The target was a FeoA domain protein from Candidatus Prometheoarchaeum syntrophicum: MKLVESKNNLRNLSEIPINNIPLDTIVTVSHIRAGLKATQRLSGMGITPGVQIKVISQAPFRGPIQIIVRGTRLAIGAGLAMKIFVYNNFH

The starting binder was a nanobody: QVQLQESGGGLVQAGGSLRLSCAASGSTVSTNVMTWYRQAPGKQREWVATMNIFGEISYASSVEGRFTLSRDNAKNTVYLQMNSLKPEDTAVYYCNLLRSKSSYWGQGTQVTVSS

The predicted pose of the binder on its target:
């Protein structure tokens, strides 16, 4: 049971859009906050709750991010990236 | 070491306004991701708003149009201007600084919105 100890530590469940995560960080997807079409597109890329994603690069000025998910390198635009919530539980 | 101090909370009637401040020391607000979270009793902490390292701002849908995140680099401080407050906004508000793989939290400031 991998999540039992964290149930009483609400700080470890803080969520943030993935395009705010520092480079070379591995994060876990919490949920997708998007409409049906965008959610289906992300699911087709393997981006679903519980999946680990490594953030590789982020272009400034609302540029795309590059990530690795399930071994595949993808480029995600800022608009779509803002819909991917990940856990902010570093420490 | 990095320290964050929130201030500006208080008791306010519904429809009112408050401005929260988060003053940082030991790190700069302009080069780090700055986020406000809030937590009501018995609930999970809720993401409210973020300013990323490029100065781009995003808001939770529950507060968009009512809350405004801003920054004063000279004072090393971020602000959350909260307008049109509702009882549902009652919570302890926390400032968070995300630097590299390190996350820092303030002690929080209580906001109470009465009907």
């Amino acid at each position: 049971m991998k999540l039992v100890e964290s149930k009483n530590n609400l700080r470890n469940l803080s969520e943030i859009p993935i395009n705010n995560i520092p480079l070379d960080t591995i994060v876990t997807v919490s949920h997708i906050r998007a409409g049906l079409k965008a959610t289906q597109r992300l699911s087709g890329m393997g981006i679903t709750p519980g999946v680990q994603i490594k953030v590789i690069s982020q272009a400034p000025f609302r540029g795309p991010i590059q990530i690795i998910v399930r071994g595949t390198r993808l480029a995600i635009g800022a608009g779509l990236a803002m819909k991917i919530f990940v856990y902010n539980n570093f420490h | 070491q990095v320290q964050l101090q929130e201030s500006g909370g208080g008791l306010v009637q519904a429809g009112g306004s408050l401005r929260l401040s988060c003053a940082a020391s030991g790190s700069t607000v302009s080069t780090n991701v700055m986020t406000w979270y809030r937590q009501a009793p018995g609930k999970q902490r809720e993401w409210v708003a973020t300013m990323n390292i490029f100065g781009e701002i995003s808001y939770a849908s529950s507060v968009e149009g009512r809350f405004t995140l801003s920054r004063d680099n000279a004072k090393n401080t971020v602000y959350l201007q909260m307008n049109s407050l509702k009882p549902e906004d009652t919570a302890v508000y926390y400032c968070n600084l995300l630097r590299s793989k390190s996350s820092y939290w303030g002690q929080g400031t209580q906001v109470t919105v009465s009907s």

The site examined comprised target residues 10–25, 58–62 and 82–91, a mixture of hydrophobic and polar side chains on helices, strands and loops. Numbering is sequential along each chain, rather than by an antibody scheme. Each variant was compared with the parent sequence, the best design up to that point, beginning with a nanobody that could not be reliably placed on the target. All structures and effects were computed, and none was checked by experiment.

## Variant 1: L98P

L98P, in CDR3, was predicted to be damaging. Proline restricts the backbone, but neither sequence had a dependable pose from which to infer a cause.

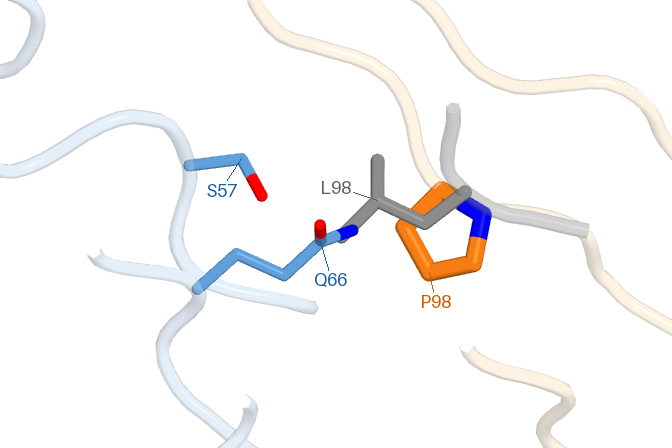
L98P near target S57 and Q66, with the old side chain gray, the new one orange and target residues blue. Throughout, dashed lines are the polar contacts of just the one model drawn; only those that persist from model to model count as bonds in the text.

## Variant 2: S100I

S100I, also in CDR3, was predicted to be tolerated. The larger, hydrophobic side chain left the placement unresolved and was not retained.

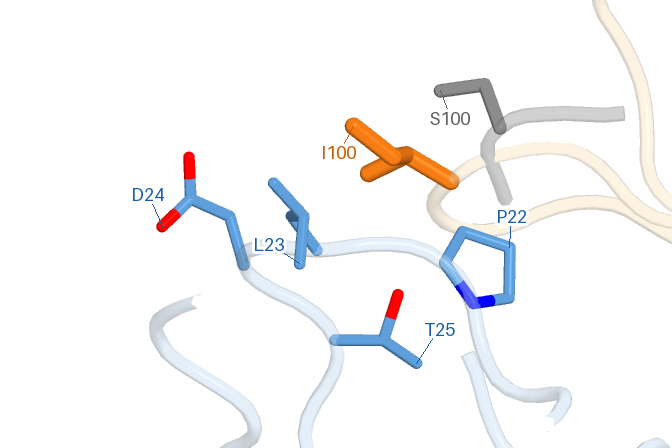
S100I beside target P22, L23, D24 and T25.

## Variant 3: S100G

The prediction for S100G was damaging. Glycine may have loosened the loop, although no reliable contacts were available to support this.

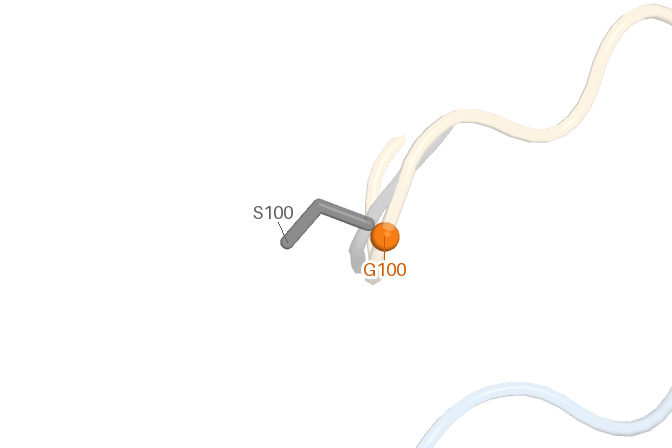
S100G, with no target residue close enough to draw.

## Variant 4: S100T

S100T was predicted to be advantageous and entered the parent sequence. A credible pose emerged, with binder T100 hydrogen-bonded to the backbone of target L23. Threonine combines a hydroxyl, like serine, with branching, like isoleucine, which may explain why it outperformed both.

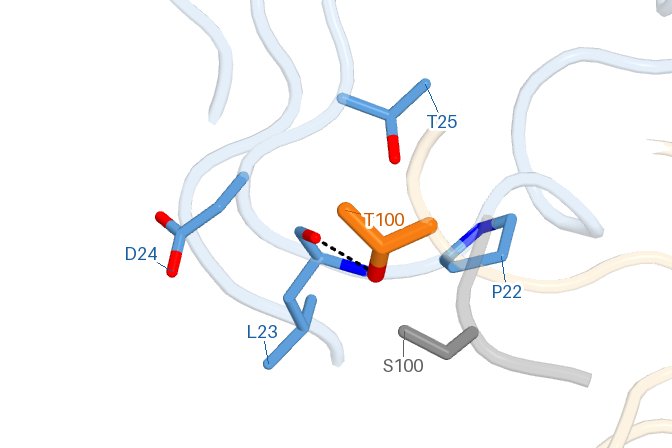
S100T alongside target residues P22 to T25.

## Variant 5: L98N

L98N was predicted to be severely damaging. The leucine had rested against target P22, N88 and F90, and without it the pose became uncertain. A polar amide was probably a poor partner for the proline and phenylalanine rings.

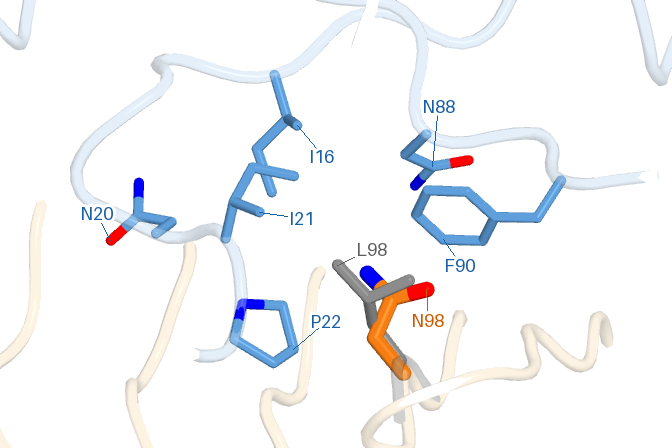
L98N with target residues including P22, N88 and F90.

## Variant 6: L98R+R99K

The CDR3 pair L98R+R99K was strongly damaging in the prediction, leaving no reliable pose. Binder R99 had only grazed target P22 and F90, and lysine preserved its charge. Placing a charge at the more closely packed position 98 was the likelier cause, though it was not isolated.

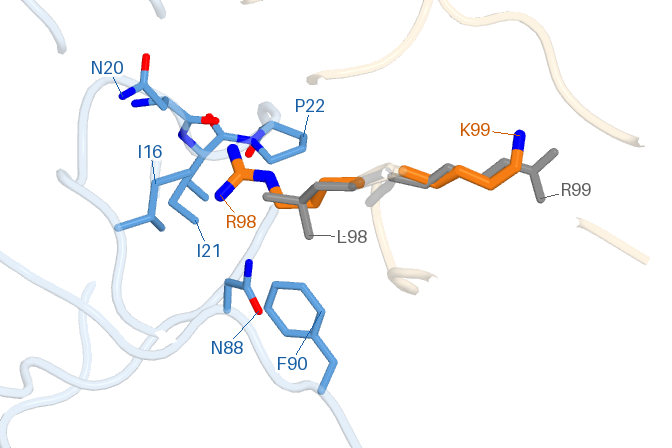
L98R+R99K near target P22, N88 and F90.

## Variant 7: N96T

N96T, in CDR3, was predicted to be tolerated but was not carried forward. A hydrogen bond to target N88 disappeared, perhaps offset by binder R45 bonding to target S14 and binder V33 meeting target P22. Binder W47 also exchanged target F85 for M82.

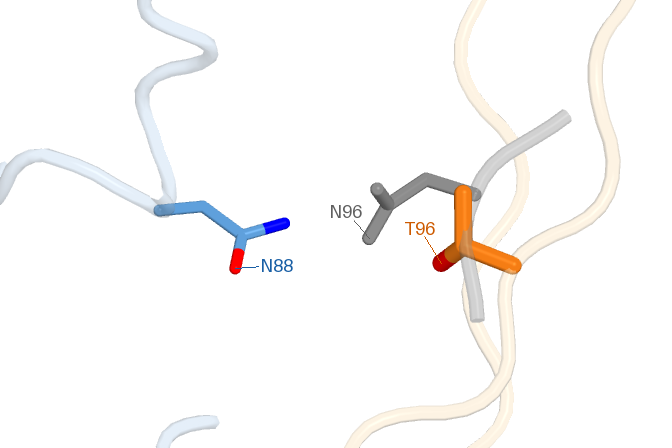
N96T beside target N88.

## Variant 8: F54R+S58R+L98V

Together, F54R+S58R+L98V were predicted to be highly damaging. In CDR2, F54 had lain against target Q58, A59 and P60, while S58 had brushed target N20 and M82. Two bulky cations and a shorter side chain at binder position 98 left the placement uncertain, plausibly through disrupted packing, but their contributions could not be separated.

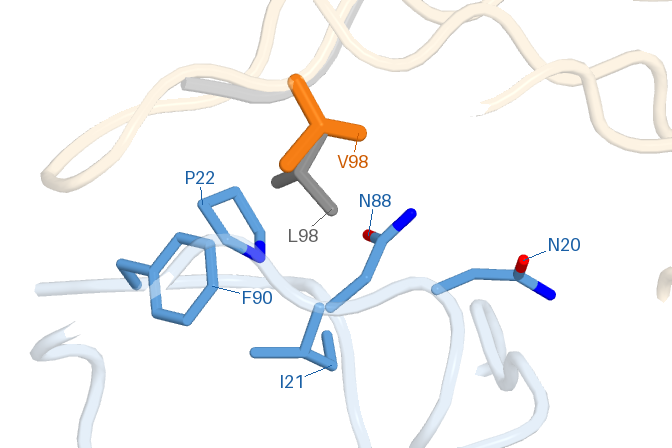
L98V near target P22, N88 and F90.

## Variant 9: V33Y

V33Y, in CDR1, was predicted to be strongly advantageous and was adopted. Valine had contacted only target N20, whereas tyrosine covered N20, I21 and P22 and hydrogen-bonded to target Q58. Its ring and hydroxyl apparently bridged two segments of the site. Binder W47 and S58 also gained packing against target M82.

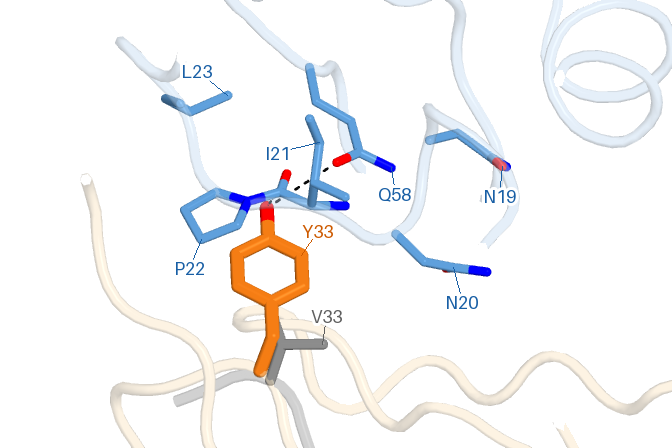
V33Y among target N20, I21, P22 and Q58.

## Variant 10: T35V+I57T+Y59F

T35V+I57T+Y59F was predicted to be advantageous and became the parent sequence. In CDR1, V35 turned a marginal contact with target I16 into hydrophobic packing. In CDR2, the T57 backbone bonded to target R62, while F59, like the tyrosine before it, scarcely reached target M82. Binder T50 gained a hydrogen bond to target N20, and binder F54 lost contact with target Q58. No single mutation could be credited.

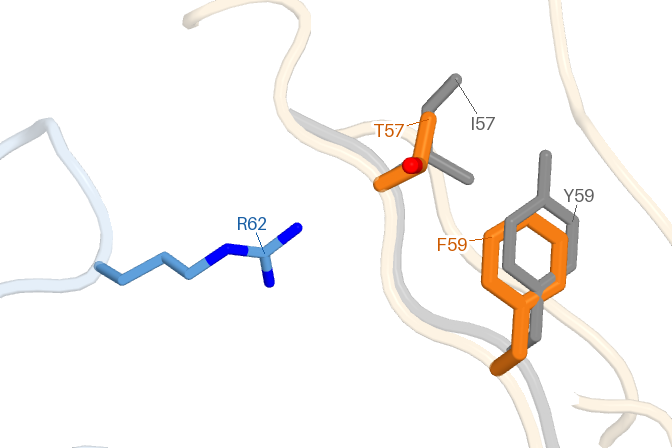
I57T+Y59F with target R62.

## Variant 11: Y33S+L98A

Y33S+L98A had a damaging predicted effect. Neither shortened side chain kept a stable contact, and the nanobody adopted another pose. Both original residues had packed around target P22, suggesting that they jointly helped set the orientation.

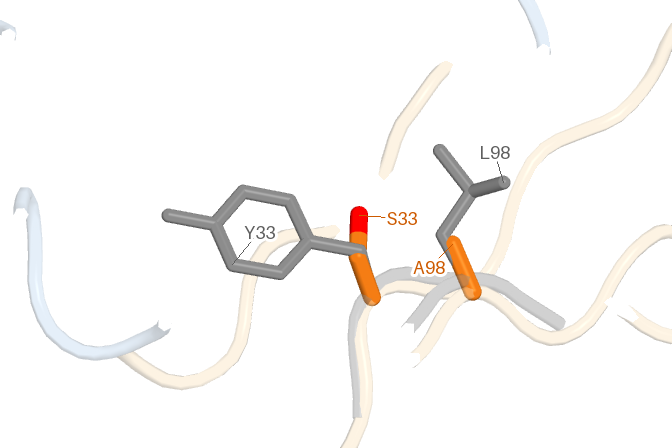
Y33S+L98A, with no target residue near enough to show.

## Variant 12: T57A+T100D

T57A+T100D was predicted to be advantageous, and both mutations were kept. Alanine preserved the bond to target R62, which used the binder's backbone. Aspartate gave up the bond to target L23 and packing on D24, only skimming P22, T25 and F90. The benefit may have arisen elsewhere: binder Y33 bonded to the target I21 backbone, binder F54 regained target Q58, and binder K101 met target H91.

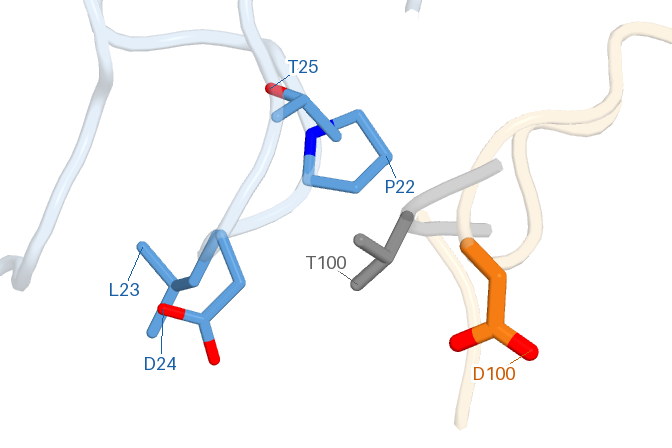
T100D beside target residues P22 to T25.

## Variant 13: E56S+A57P+D100S

E56S+A57P+D100S was predicted to be damaging. In CDR2, E56 had packed against target P60 and F61 and bonded to the F61 and R62 backbone, whereas serine hardly reached F61. Binder P57, lacking an amide hydrogen, lost the bond to target R62. Weaker predicted attachment to this loop probably outweighed gains such as binder S100 engaging target D24 and T25.

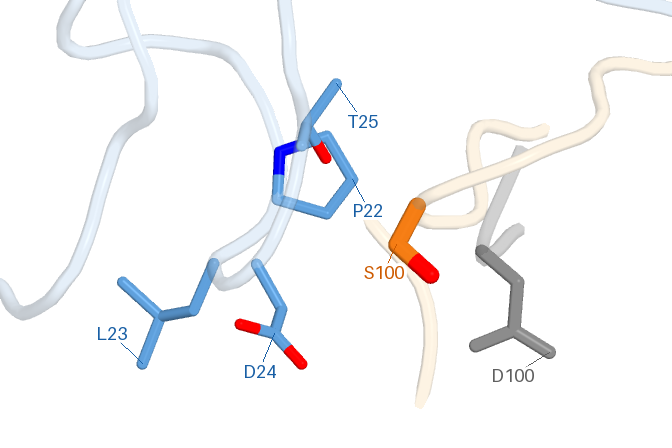
D100S next to target P22, L23, D24 and T25.

## Variant 14: T50S+N96M+D100E

The prediction for T50S+N96M+D100E was severely damaging. In CDR2, S50 still touched target N20 but no longer hydrogen-bonded to it. Methionine could not replace the bond from binder N96 to target N88, and binder S103 and K101 lost their respective links to target N88 and H91. Binder E100 remained peripheral, so the missing hydrogen bonds offered the more plausible explanation.

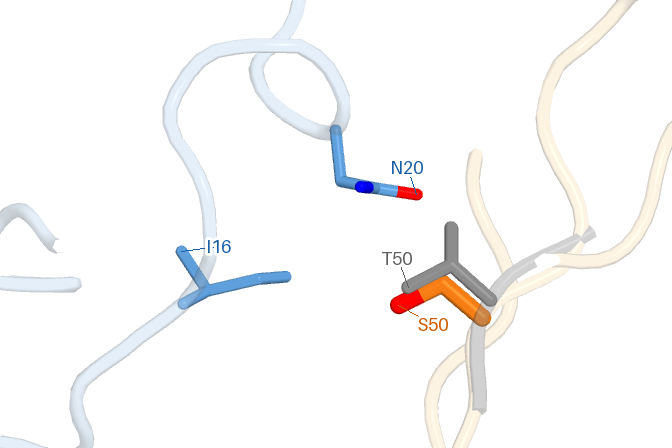
T50S with target I16 and N20.

## Variant 15: Y33V+E56G+D100S

Combining Y33V+E56G+D100S was predicted to be damaging. Valine retained only target P22 from the tyrosine's contacts, and glycine lost hold of the target's P60–R62 loop. New packing of binder S100 on target T25, and binder L98 on target N88, apparently did not compensate.

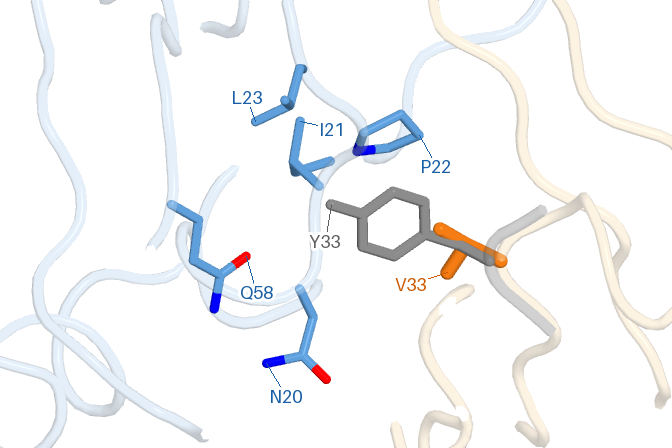
Y33V among target N20, I21, P22 and Q58.

## Variant 16: S103M

S103M, in CDR3, was damaging according to the prediction. Methionine lay against target R11, N88 and F90 but sacrificed the serine's hydrogen bond to N88. That polar interaction seemed to matter more than broader contact.

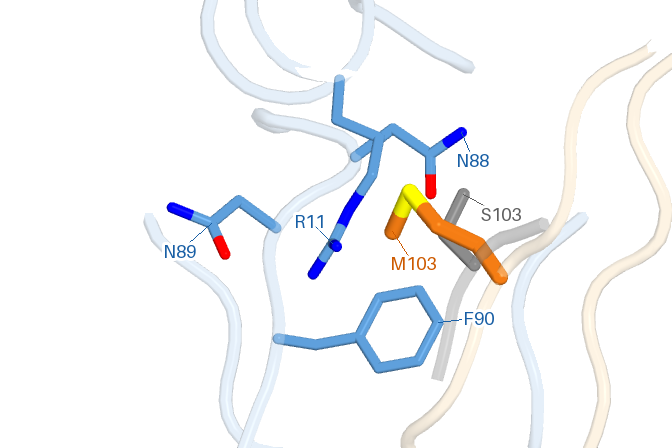
S103M near target R11, N88, N89 and F90.

## Variant 17: N52D+F54Y

N52D+F54Y, both in CDR2, was predicted to be strongly damaging. Binder N52 had lightly touched target Q58, and binder F54 had packed against target Q58 and P60; the variant could not be placed reliably. The added charge or hydroxyl may have been difficult to accommodate, but the contacts did not establish which.

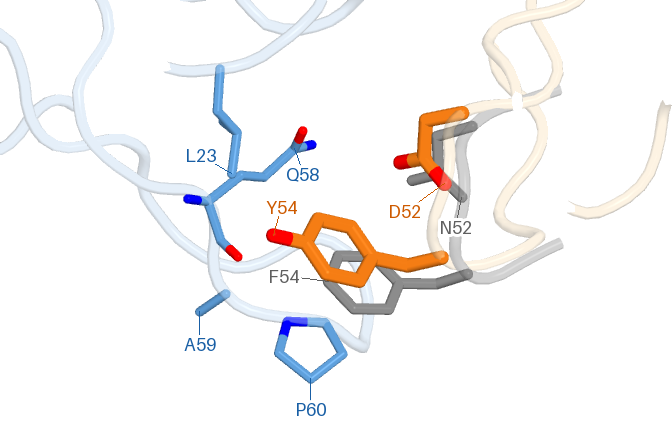
N52D+F54Y with target L23, Q58, A59 and P60.

## Variant 18: Y33R+K101N+S103Y

Y33R+K101N+S103Y was predicted to be highly damaging, and no dependable pose remained. The mutations replaced the ring covering target N20–P22, the lysine against target H91 and the serine bonded to target N88. Any of these losses could have contributed.

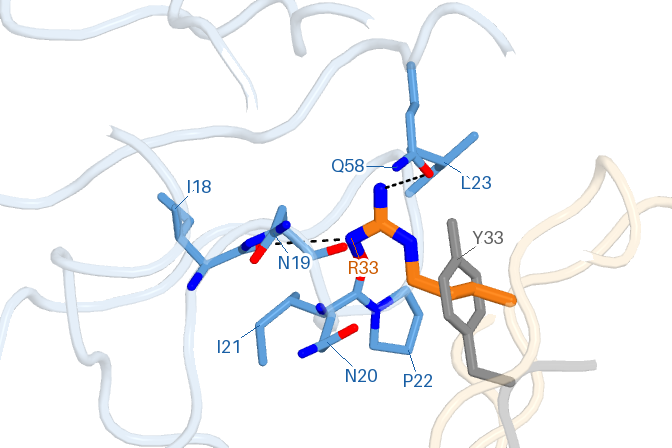
Y33R near target N20, I21, P22 and Q58.

## The resulting design

Variant 12 was the best overall and was predicted to be far better than the start, from which it differed by V33Y+T35V+I57A+Y59F+S100D.

Its sequence was: QVQLQESGGGLVQAGGSLRLSCAASGSTVSTNYMVWYRQAPGKQREWVATMNIFGEASFASSVEGRFTLSRDNAKNTVYLQMNSLKPEDTAVYYCNLLRDKSSYWGQGTQVTVSS

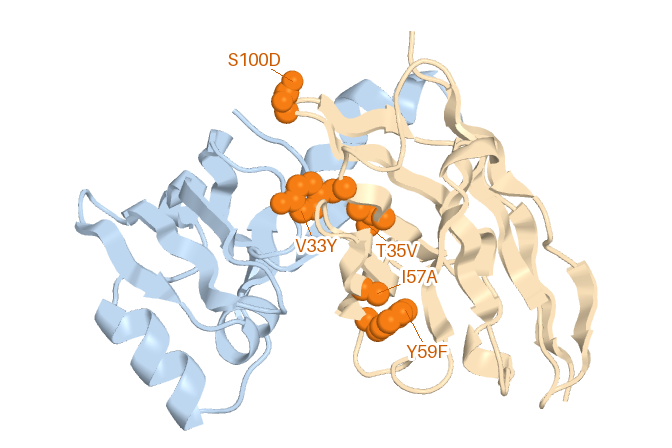
The final complex, with the target pale blue, the binder pale orange and side chains differing from the start as orange spheres.

The predictions favored a binder that enclosed target P22 between a tyrosine at position 33 and a leucine at 98. Further packing came from binder V35 on target I16, binder F54 on target Q58 and P60, and framework W47 on target I16, P17, M82 and F85. Framework Y37 and W105, which like W47 were never varied, met target S14.

Around this packing, the favored designs placed hydrogen-bonding side chains: binder T50 toward target N20, binder E56 toward the target F61–R62 backbone, and binder N96 and S103 toward target N88, although threonine was tolerated at 96. Binder position 57 bonded through its backbone as either threonine or alanine, while position 100 benefited from threonine early but later accepted a peripheral aspartate.

The predictions disfavored proline or polar residues at binder position 98, glycine at 100 and bulk at 103. On the less direct evidence of combined mutations, they also argued against replacing binder Y33 or F54, shortening E56, or introducing proline at 57 or methionine at 96.